The target was the AbiEi antitoxin C-terminal domain-containing protein from Brevibacterium.

Target sequence: MTQLFTAGEGLSHHQLVSLELDGLLTPLTQQCWVASGEPITPTVRSNALTTPPVKHVAFSHETAYWVWWGDGMSPETTSVSATKRKRVRSIHDGFHIHETLVPHGHTVKLGKNYVTSESATLYALLFDLCEDRVPPETSVAQARDLLLRIPAEARVAFATFLRGLYRRPRLTRLRKLAHLADPLIAHLG

Starting nanobody, numbered sequentially along the chain: QVQLQESGGGLVQAGGSLRLSCAASGRTSSIVLTGWYRQAPGKERELVATITRRGNIYYADSVRGRFTIARDNAKNTVYLQMNSLNPEDTAVYYCNAQTFIPPEGRIYEYWGQGTQVTVSS

This is the structural model for those sequences.
Amino acid sequence: MTQLFTAGEGLSHHQLVSLELDGLLTPLTQQCWVASGEPITPTVRSNALTTPPVKHVAFSHETAYWVWWGDGMSPETTSVSATKRKRVRSIHDGFHIHETLVPHGHTVKLGKNYVTSESATLYALLFDLCEDRVPPETSVAQARDLLLRIPAEARVAFATFLRGLYRRPRLTRLRKLAHLADPLIAHLG
Amino acid sequence: QVQLQESGGGLVQAGGSLRLSCAASGRTSSIVLTGWYRQAPGKERELVATITRRGNIYYADSVRGRFTIARDNAKNTVYLQMNSLNPEDTAVYYCNAQTFIPPEGRIYEYWGQGTQVTVSS
């Protein structure tokens, strides 16, 4: 039951910044802090984010990556993806709605919010790196940065996830990118 | 388990000065933030100034340059020096303290009873 301190919910933004400067609070978002020294888990990071004002979305891409494995403050723009085949209205309040649908079974509830699974998060990020406009060397470097910063078991699960995919756009390129970026995934074939 | 006692309020002419005191007693070692709020009749209570245990200070824009907050750790007392007072400063001034209590990592809030400051034109 980690306590979160949100600006305007008891203490003002200025008071929270003052306590941060004293070393008592650690910022998670522009508006949310946790007591310094408390364990910062994916559930804590999920609860620090503002719940999207629309239904049937989950945190995705960079936001979900930060939820699962992040260090420091959240991304400035909160990325979400649809969890159902309904049109989601555009949001302009610090959210970016991605066009891609979250794969069935890959929405996880962490505290009060929904997040794409670890593997679906990595898939979405690598999918974006497989665009024709992205230079191949840049794609490998960025994929390597994403994959090698996270625990081995998450990378093994992602390899299994990739093997289970069938008839998806860019799948051959995405698998090749993952193999080039991560020796563990390459070894698992 | 923290008690706060304000003093120093009163009636003063515009342009004058007052010094408010907030003496803390009880579990004062847990206090991490002390400050002053004020509430004029029919208005919301508003933050005036704060000081942290390490001396980080915040002032509301309306009082910056005129008010000074300071702490005397030996006396467990926080002061608000109010200079160049104007009628808009008329309010009840409240001392507020925040405590941080391990292992819970919770912040608890304590208020004094308030002291009246009246600035006549």
């Amino acid at each position: 039951m980690t306590q979160l301190f949100t600006a305007g919910e008891g203490l003002s933004h200025h008071q929270l910044v003052s306590l941060e400067l004293d070393g008592l609070l650690t910022p998670l978002t522009q508006q949310c802090w946790v007591a310094s020294g408390e364990p910062i888990t994916p559930t804590v990071r999920s609860n620090a984010l503002t719940t999207p004002p629309v239904k049937h979305v989950a945190f995705s891409h960079e936001t979900a990556y930060w939820v699962w494995w992040g260090d420091g403050m959240s991304p400035e723009t909160t990325s979400v993806s649809a969890t159902k085949r309904k049109r989601v209205r555009s949001i302009h309040d610090g959210f970016h709605i991605h066009e891609t649908l979250v794969p069935h079974g890959h929405t996880v509830k962490l505290g009060k919010n929904y997040v794409t699974s670890e593997s679906a998060t990595l898939y979405a990020l690598l999918f974006d790196l497989c665009e024709d406009r992205v230079p191949p060397e840049t794609s490998v470097a960025q994929a390597r940065d994403l994959l090698l910063r996270i625990p081995a078991e998450a990378r093994v699960a992602f390899a299994t996830f990739l093997r289970g995919l069938y008839r998806r756009p860019r799948l051959t390129r995405l698998r090749k990118l993952a193999h080039l970026a991560d020796p563990l995934i390459a070894h698992l074939g | 388990q923290v008690q706060l006692q304000e003093s120093g309020g009163g009636l003063v002419q515009a342009g004058g000065s007052l010094r408010l005191s907030c003496a803390a007693s009880g579990r004062t070692s847990s206090i991490v933030l002390t400050g002053w709020y004020r509430q004029a009749p029919g208005k919301e209570r508003e933050l005036v100034a704060t000081i942290t245990r390490r001396g980080n200070i915040y002032y509301a824009d309306s009082v910056r340059g005129r008010f000074t907050i300071a702490r005397d750790n030996a006396k467990n007392t926080v002061y608000l020096q109010m200079n160049s007072l104007n009628p808009e400063d008329t309010a009840v001034y409240y001392c507020n303290a925040q405590t941080f209590i391990p292992p819970e990592g919770r912040i608890y809030e304590y208020w004094g009873q308030g002291t009246q400051v009246t600035v006549s034109s």

All structures and effects on binding described here were computed, and none has been tested by experiment.

## Variant 1: Tyr58Phe + Gln98Tyr

The first variant combined Tyr58Phe in CDR2 with Gln98Tyr in CDR3. The starting nanobody, which served as the initial reference, could not be placed reliably on the target, so neither original residue had assignable contacts. Predicted affinity was essentially unchanged. The variant also lacked a dependable binding mode, and neither substitution was retained.

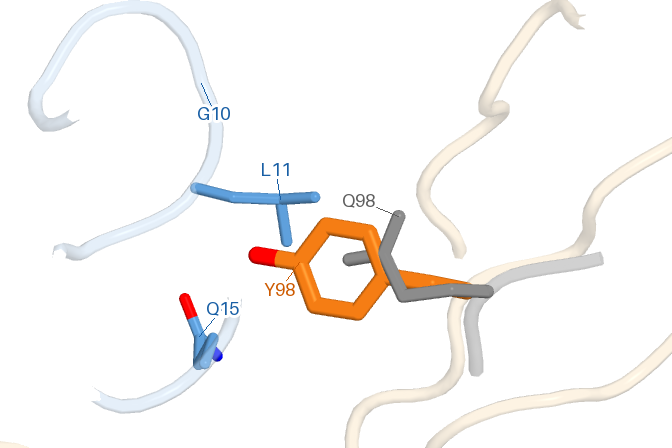
Gln98Tyr near target Gly10, Leu11 and Gln15, with the old side chain in gray, the new one in orange and target residues in blue. These views use one predicted model apiece and draw its polar contacts as dashes; the text counts only contacts that most of the models share.

## Variant 2: Asn56Thr

Asn56Thr exchanged a CDR2 amide, with no established partner, for a shorter, branched alcohol. The variant was a poorer predicted binder and was discarded. Its position on the target remained uncertain, so contacts could not explain the decline.

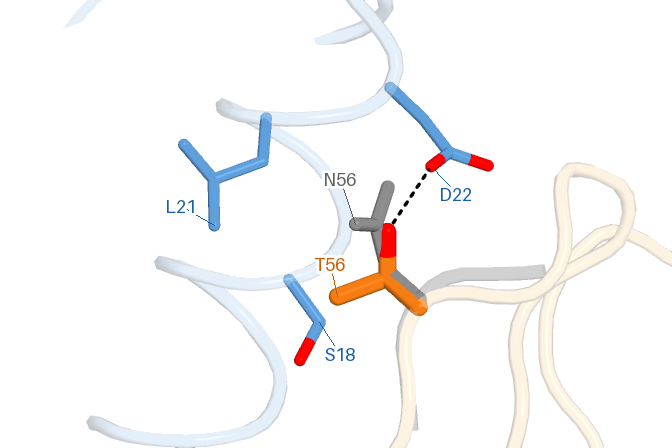
Asn56Thr beside target Ser18, Leu21 and Asp22.

## Variant 3: Arg54Tyr + Arg106Thr

Arg54Tyr + Arg106Thr removed positive charges from CDR2 and CDR3, at positions whose contacts were likewise unknown. The pair was predicted to weaken binding. No credible complex emerged to indicate which substitution was responsible, and the starting sequence remained the reference.

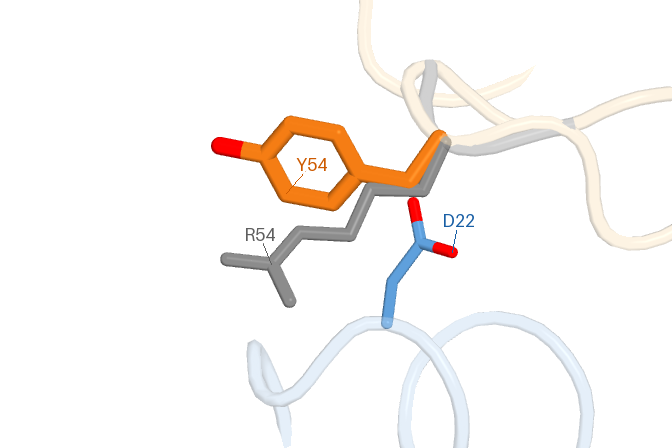
Arg54Tyr beside target Asp22.

## Variant 4: Gly105Asn

Gly105Asn added a polar side chain at a flexible CDR3 position with no defined contacts. Predicted affinity was far higher, and the nanobody now adopted a well-defined position on the target. Asn105 lay against target Ala35 and formed a hydrogen bond with target Glu38. The amide, a suitable donor for a carboxylate, probably anchored the loop, and replacing glycine may also have restricted its motion. This variant became the reference.

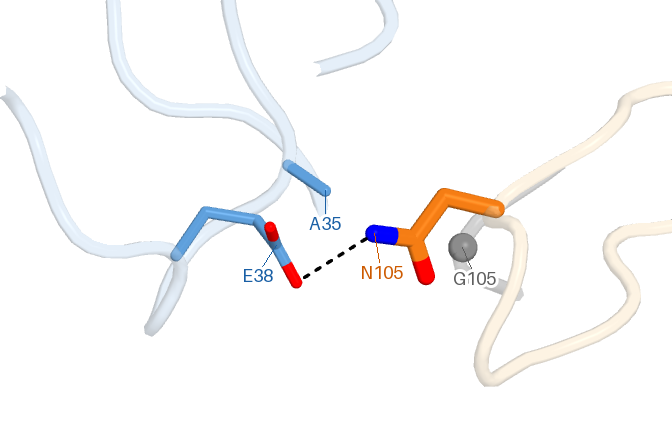
Gly105Asn with target Ala35 and Glu38.

## Variant 5: Tyr58Phe

Tyr58Phe, now made alone, removed the hydroxyl from a CDR2 ring that rested against target His14. The substitution was predicted to be tolerated, without a clear gain. Phe58 kept the His14 contact, suggesting that the ring supplied the interaction and the hydroxyl added little. The reference kept tyrosine.

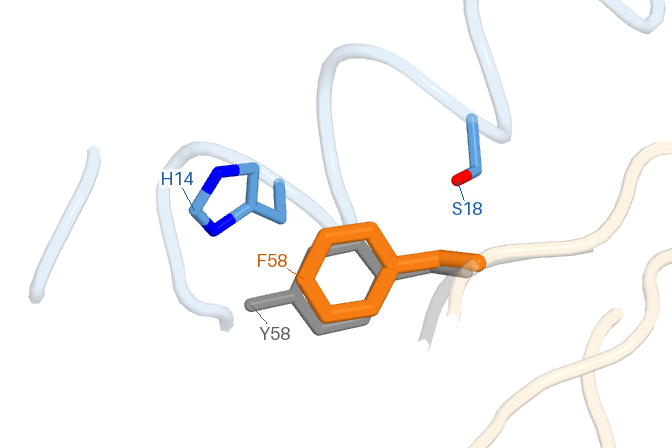
Tyr58Phe with target His14 and Ser18.

## Variant 6: Thr52His

Thr52His altered a CDR2 residue that contacted Ser18 and Asp22 on a target helix and hydrogen-bonded to Asp22. The variant was far inferior by the score and was rejected. It could no longer be positioned reliably. An imidazole was probably too large for the space and unable to reproduce the geometry of the threonine's hydrogen bond.

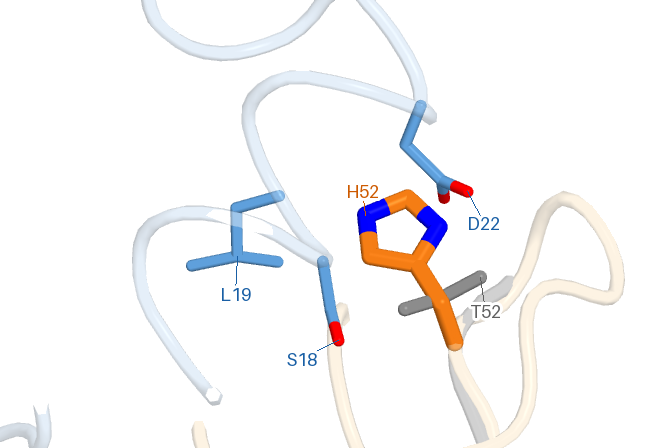
Thr52His laid onto the reference pose, with target Ser18, Leu19 and Asp22.

## Variant 7: Ile107Trp

Ile107Trp enlarged a CDR3 side chain that touched target Phe5. Predicted affinity was lower, and the reference stood. Trp107 reached target Gln3, Leu19 and Leu25 as well as Phe5, while binder Leu47 and Thr50 gained contact with target Gln15. However, binder Phe100 left target Leu24, and binder Asn105 left target Ala35. The bulky indole appeared to win its contacts by displacing neighboring parts of CDR3.

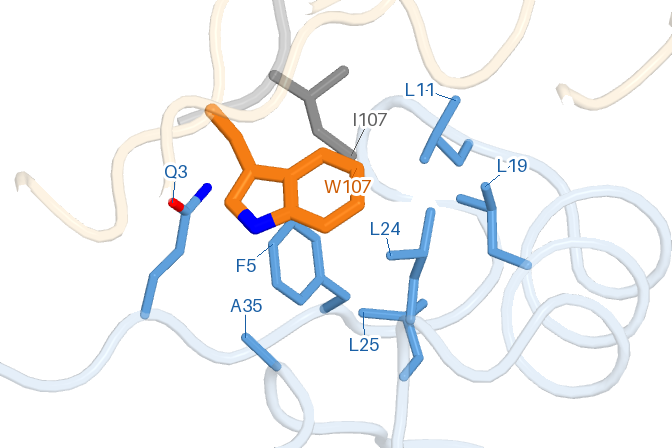
Ile107Trp among target Gln3, Phe5, Leu11, Leu19, Leu24, Leu25 and Ala35.

## Variant 8: Tyr58Thr + Asn105Leu

Tyr58Thr + Asn105Leu replaced both the ring that met target His14 and the amide that contacted target Ala35 and hydrogen-bonded to Glu38. The combination was predicted to be severely damaging and was not kept. The defined binding mode disappeared. Leucine cannot donate a side-chain hydrogen bond and threonine offers much less surface than tyrosine, so either loss, or both, could have been responsible.

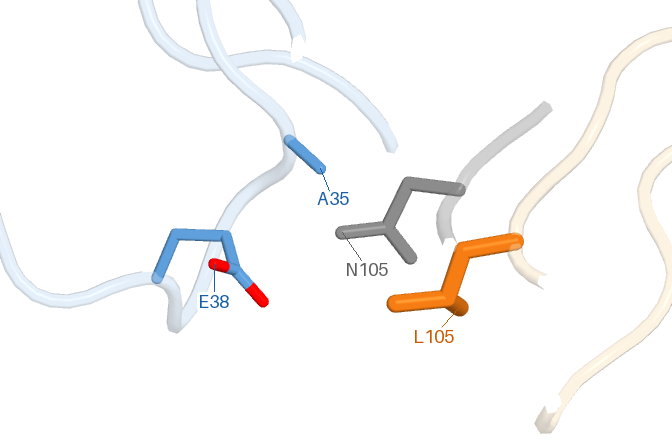
Asn105Leu laid onto the reference pose, with target Ala35 and Glu38.

## Variant 9: Gln98Tyr + Ile107Phe

Gln98Tyr + Ile107Phe introduced aromatic rings into CDR3, where Gln98 had touched target Leu11 and Ile107 target Phe5. The variant was a better predicted binder and became the reference. Tyr98 maintained the Leu11 contact, while Phe107 met target Phe5, Leu11, Leu19, Leu24 and Leu25. Binder Phe100 also gained contact with target Phe5.

A phenyl ring seemed to suit this hydrophobic patch, filling it more completely than isoleucine without the displacement seen with tryptophan. Because the substitutions were made together, the gain could not be assigned to either alone.

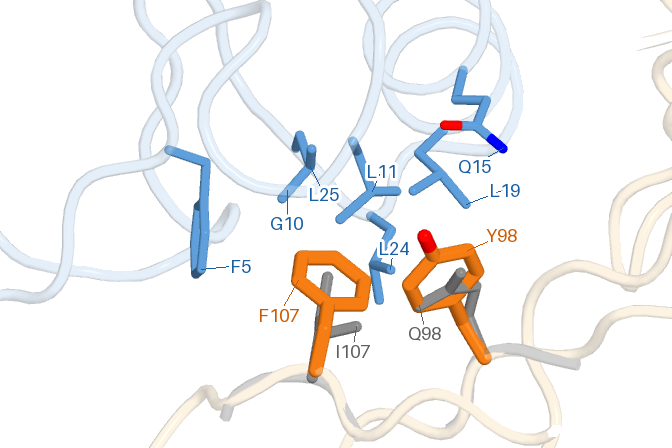
Gln98Tyr + Ile107Phe with target Phe5, Gly10, Leu11, Gln15, Leu19, Leu24 and Leu25.

## Variant 10: Arg53Gln + Asn56Asp

Arg53Gln + Asn56Asp modified CDR2, where Arg53 only grazed target Asp22, and Asn56 hydrogen-bonded to that aspartate and contacted target Leu21. The pair was predicted to weaken binding greatly and was rejected. Gln53 remained marginal, whereas Asp56 placed a negative charge close to Asp22.

The backbone hydrogen bond from binder Arg54 to Asp22 was lost, as were the contacts of binder Phe100 with target Phe5 and binder Asn105 with target Ala35. New interactions of binder Thr50 with target Gln15, and of binder Arg106 with target Gln3 and the Met1 backbone, evidently did not compensate. Repulsion between the carboxylates was a plausible cause, although removing the arginine's charge may have contributed.

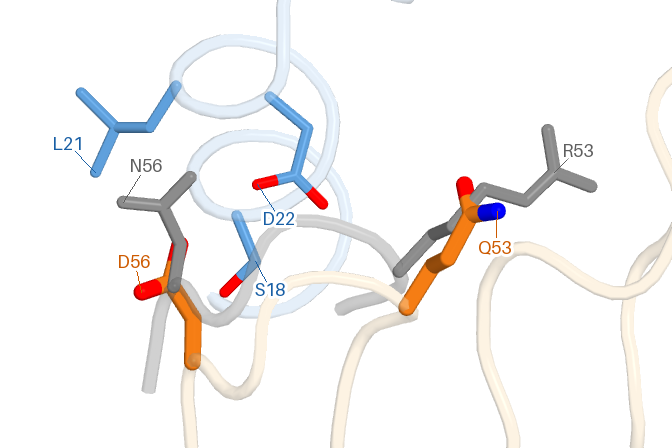
Arg53Gln + Asn56Asp with target Ser18, Leu21 and Asp22.

## Variant 11: Tyr98Ile

Tyr98Ile put a branched aliphatic side chain in place of the CDR3 ring adjoining target Leu11. This variant was inferior by the score, so tyrosine stayed. Ile98 contacted target Leu11 and Gln15, binder Asn96 and Glu109 gained hydrogen bonds to Gln15, and binder Leu33 reached target Ser18. Meanwhile, binder Asn56, Phe100 and Phe107 lost target Leu21, Phe5 and Leu24, respectively. The interface appeared to shift toward polar contacts at the expense of more valuable hydrophobic ones.

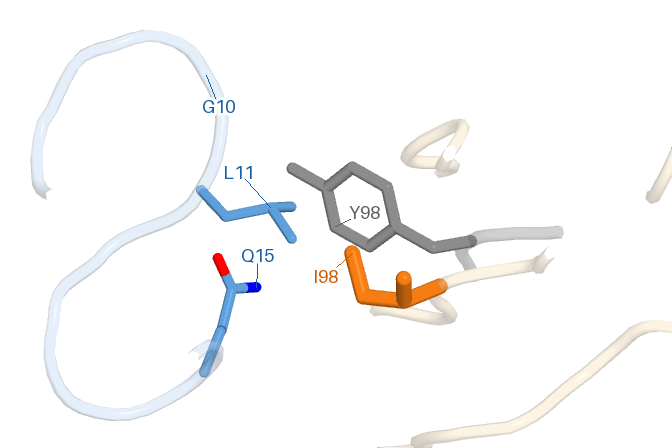
Tyr98Ile with target Gly10, Leu11 and Gln15.

## Variant 12: Tyr58Ile + Phe100Leu

Tyr58Ile + Phe100Leu replaced the CDR2 ring at target His14 and the CDR3 ring spanning target Phe5, Leu24 and Ala35. Predicted affinity was much lower, and neither substitution was carried forward. Ile58 contacted target His14, Gln15 and Ser18, but Leu100 made only a glancing contact with Leu24.

Binder Phe107 gained a backbone hydrogen bond to target Gln3 while losing Leu24, and binder Leu33 and Asn56 separated from target Gln15 and Leu21, respectively. Leucine may have been too small to hold the hydrophobic cluster together, but its effect was not separated from that of Ile58.

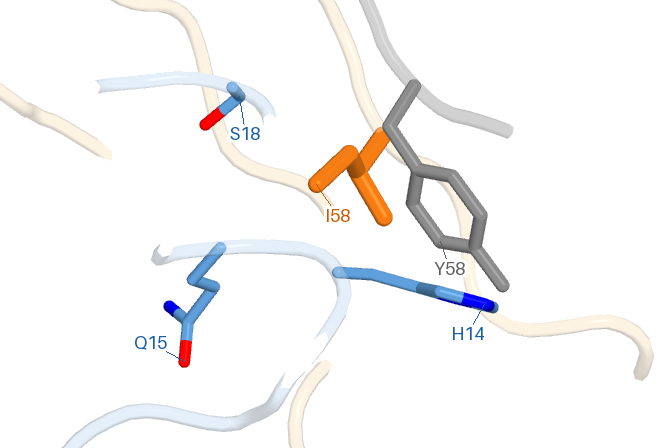
Tyr58Ile with target His14, Gln15 and Ser18.

## Variant 13: Thr52Arg

Thr52Arg introduced a long, positive side chain where the CDR2 threonine contacted target Ser18 and hydrogen-bonded to Asp22. The result was a far poorer predicted binder, and the reference was unchanged. No reliable complex was obtained. Arginine might in principle have paired with the aspartate but, as with histidine, the site probably lacked room for it.

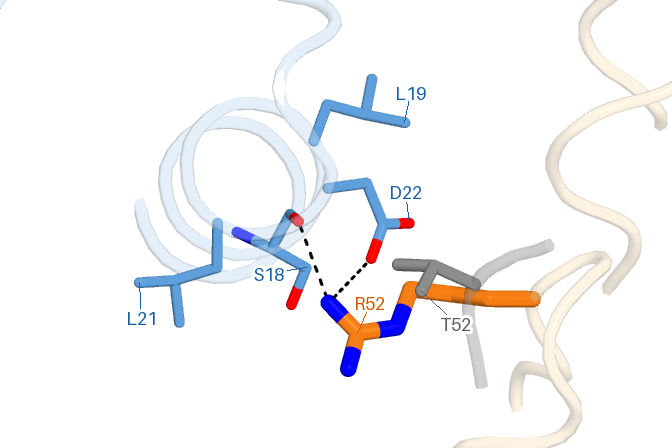
Thr52Arg with target Ser18, Leu19, Leu21 and Asp22.

## Variant 14: Tyr98Phe

Tyr98Phe removed the hydroxyl from the CDR3 ring lying against target Leu11. Predicted affinity was about the same, and the reference was retained. Phe98 preserved the Leu11 contact. Taken with the isoleucine variant, this suggested that a flat aromatic shape mattered here more than the hydroxyl or hydrophobicity alone.

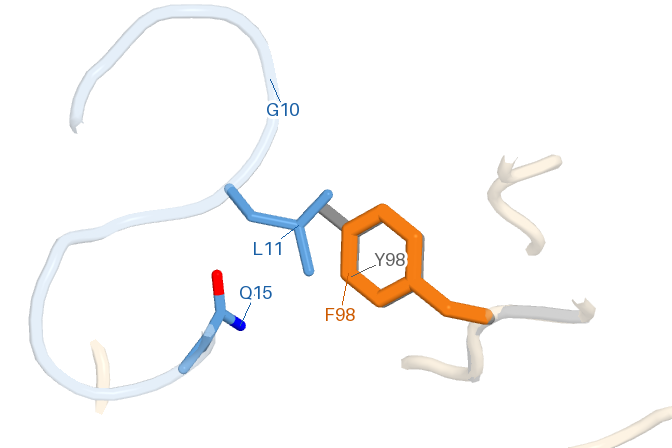
Tyr98Phe with target Gly10, Leu11 and Gln15.

## Variant 15: Arg53Gly + Phe107Tyr

Arg53Gly + Phe107Tyr removed the CDR2 side chain that brushed target Asp22 and added a hydroxyl to the CDR3 ring among target Phe5, Leu11, Leu19, Leu24 and Leu25. The pair was predicted to be highly damaging and was discarded. The nanobody lost its defined placement. Burying a hydroxyl in nonpolar surroundings could have been costly, but glycine could also have loosened CDR2, and the two explanations could not be distinguished.

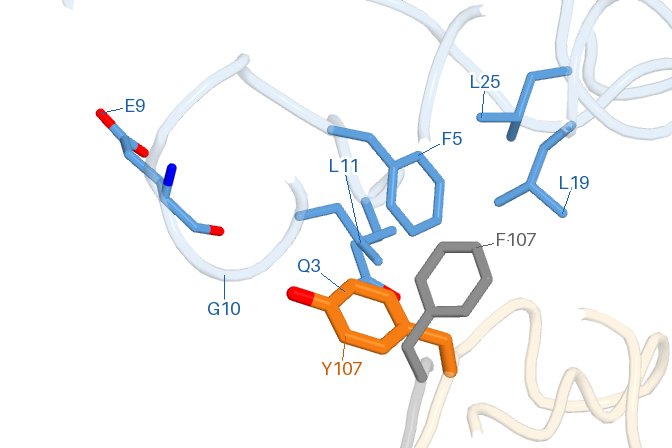
Phe107Tyr with target Gln3, Phe5, Glu9, Gly10, Leu11, Leu19 and Leu25.

## Variant 16: Thr52Lys + Asn56Tyr

Thr52Lys + Asn56Tyr enlarged two CDR2 residues that hydrogen-bonded to target Asp22 and also touched target Ser18 and Leu21, respectively. By the score, this variant was far inferior to the reference, which stayed in place. Its binding mode could not be determined. The result agreed with the apparent intolerance of large residues at position 52, although the contribution of Tyr56 remained unknown.

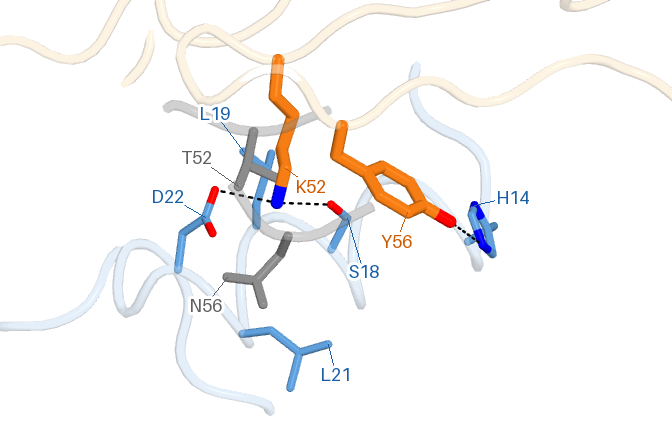
Thr52Lys + Asn56Tyr with target His14, Ser18, Leu19, Leu21 and Asp22.

## Variant 17: Arg53Lys

Arg53Lys preserved the positive charge of a CDR2 residue that made only slight contact with target Asp22. The substitution was predicted to be neutral and was not adopted. Lys53 formed a hydrogen bond to Asp22 through its backbone, which requires no particular side chain. The guanidinium group therefore appeared dispensable when charge was conserved.

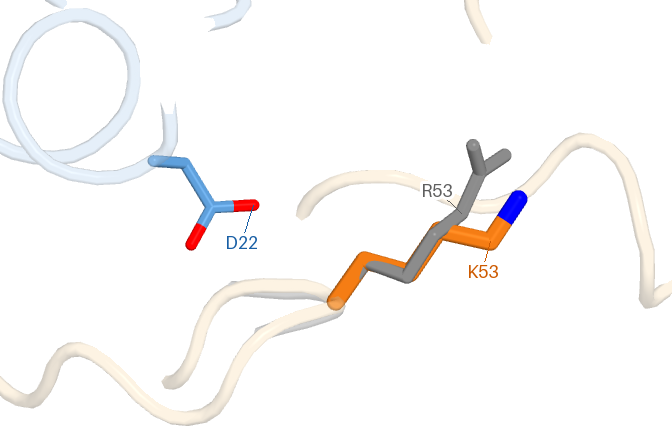
Arg53Lys beside target Asp22.

## The resulting design and the preferences of the target

The best design overall was variant 9, which carried Gln98Tyr + Gly105Asn + Ile107Phe, all in CDR3. It was a far better predicted binder than the starting nanobody, and its interface was modeled with confidence.

Final sequence: QVQLQESGGGLVQAGGSLRLSCAASGRTSSIVLTGWYRQAPGKERELVATITRRGNIYYADSVRGRFTIARDNAKNTVYLQMNSLNPEDTAVYYCNAYTFIPPENRFYEYWGQGTQVTVSS

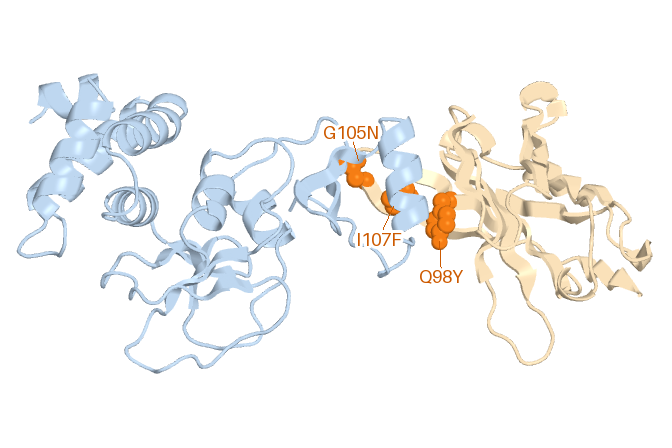
The final complex, with the target in pale blue, the binder in pale orange and side chains that differ from the start as orange spheres.

The predictions favored an aromatic CDR3 against the hydrophobic patch formed by target Phe5, Leu11, Leu19, Leu24 and Leu25. Binder Phe107 spanned this patch, Phe100 extended the contact to target Ala35, and either tyrosine or phenylalanine served at position 98. At the edge, binder Asn105 supplied a hydrogen bond to target Glu38, and its introduction was the only single substitution predicted to strengthen binding.

Along the target helix, the predictions favored compact hydrogen-bond donors around Asp22, provided by binder Thr52, Asn56 and the backbone of Arg54. Position 53 accepted arginine or lysine, and position 58 accepted tyrosine or phenylalanine against target His14. Binder Val32 contacted target Leu19 and Leu24, while Leu33 and a hydrogen bond from framework Tyr37 engaged target Gln15, although these positions were never varied.

The clearest things to avoid were large side chains at binder position 52, tryptophan at 107 and isoleucine at 98. Paired substitutions also argued, less conclusively, against a negative charge beside target Asp22, leucine at binder position 100 or 105, and a hydroxyl on the ring at 107. Overall, the predictions favored side chains that filled the hydrophobic patch while leaving neighboring contacts and the hydrogen bonds to target Asp22 and Glu38 intact.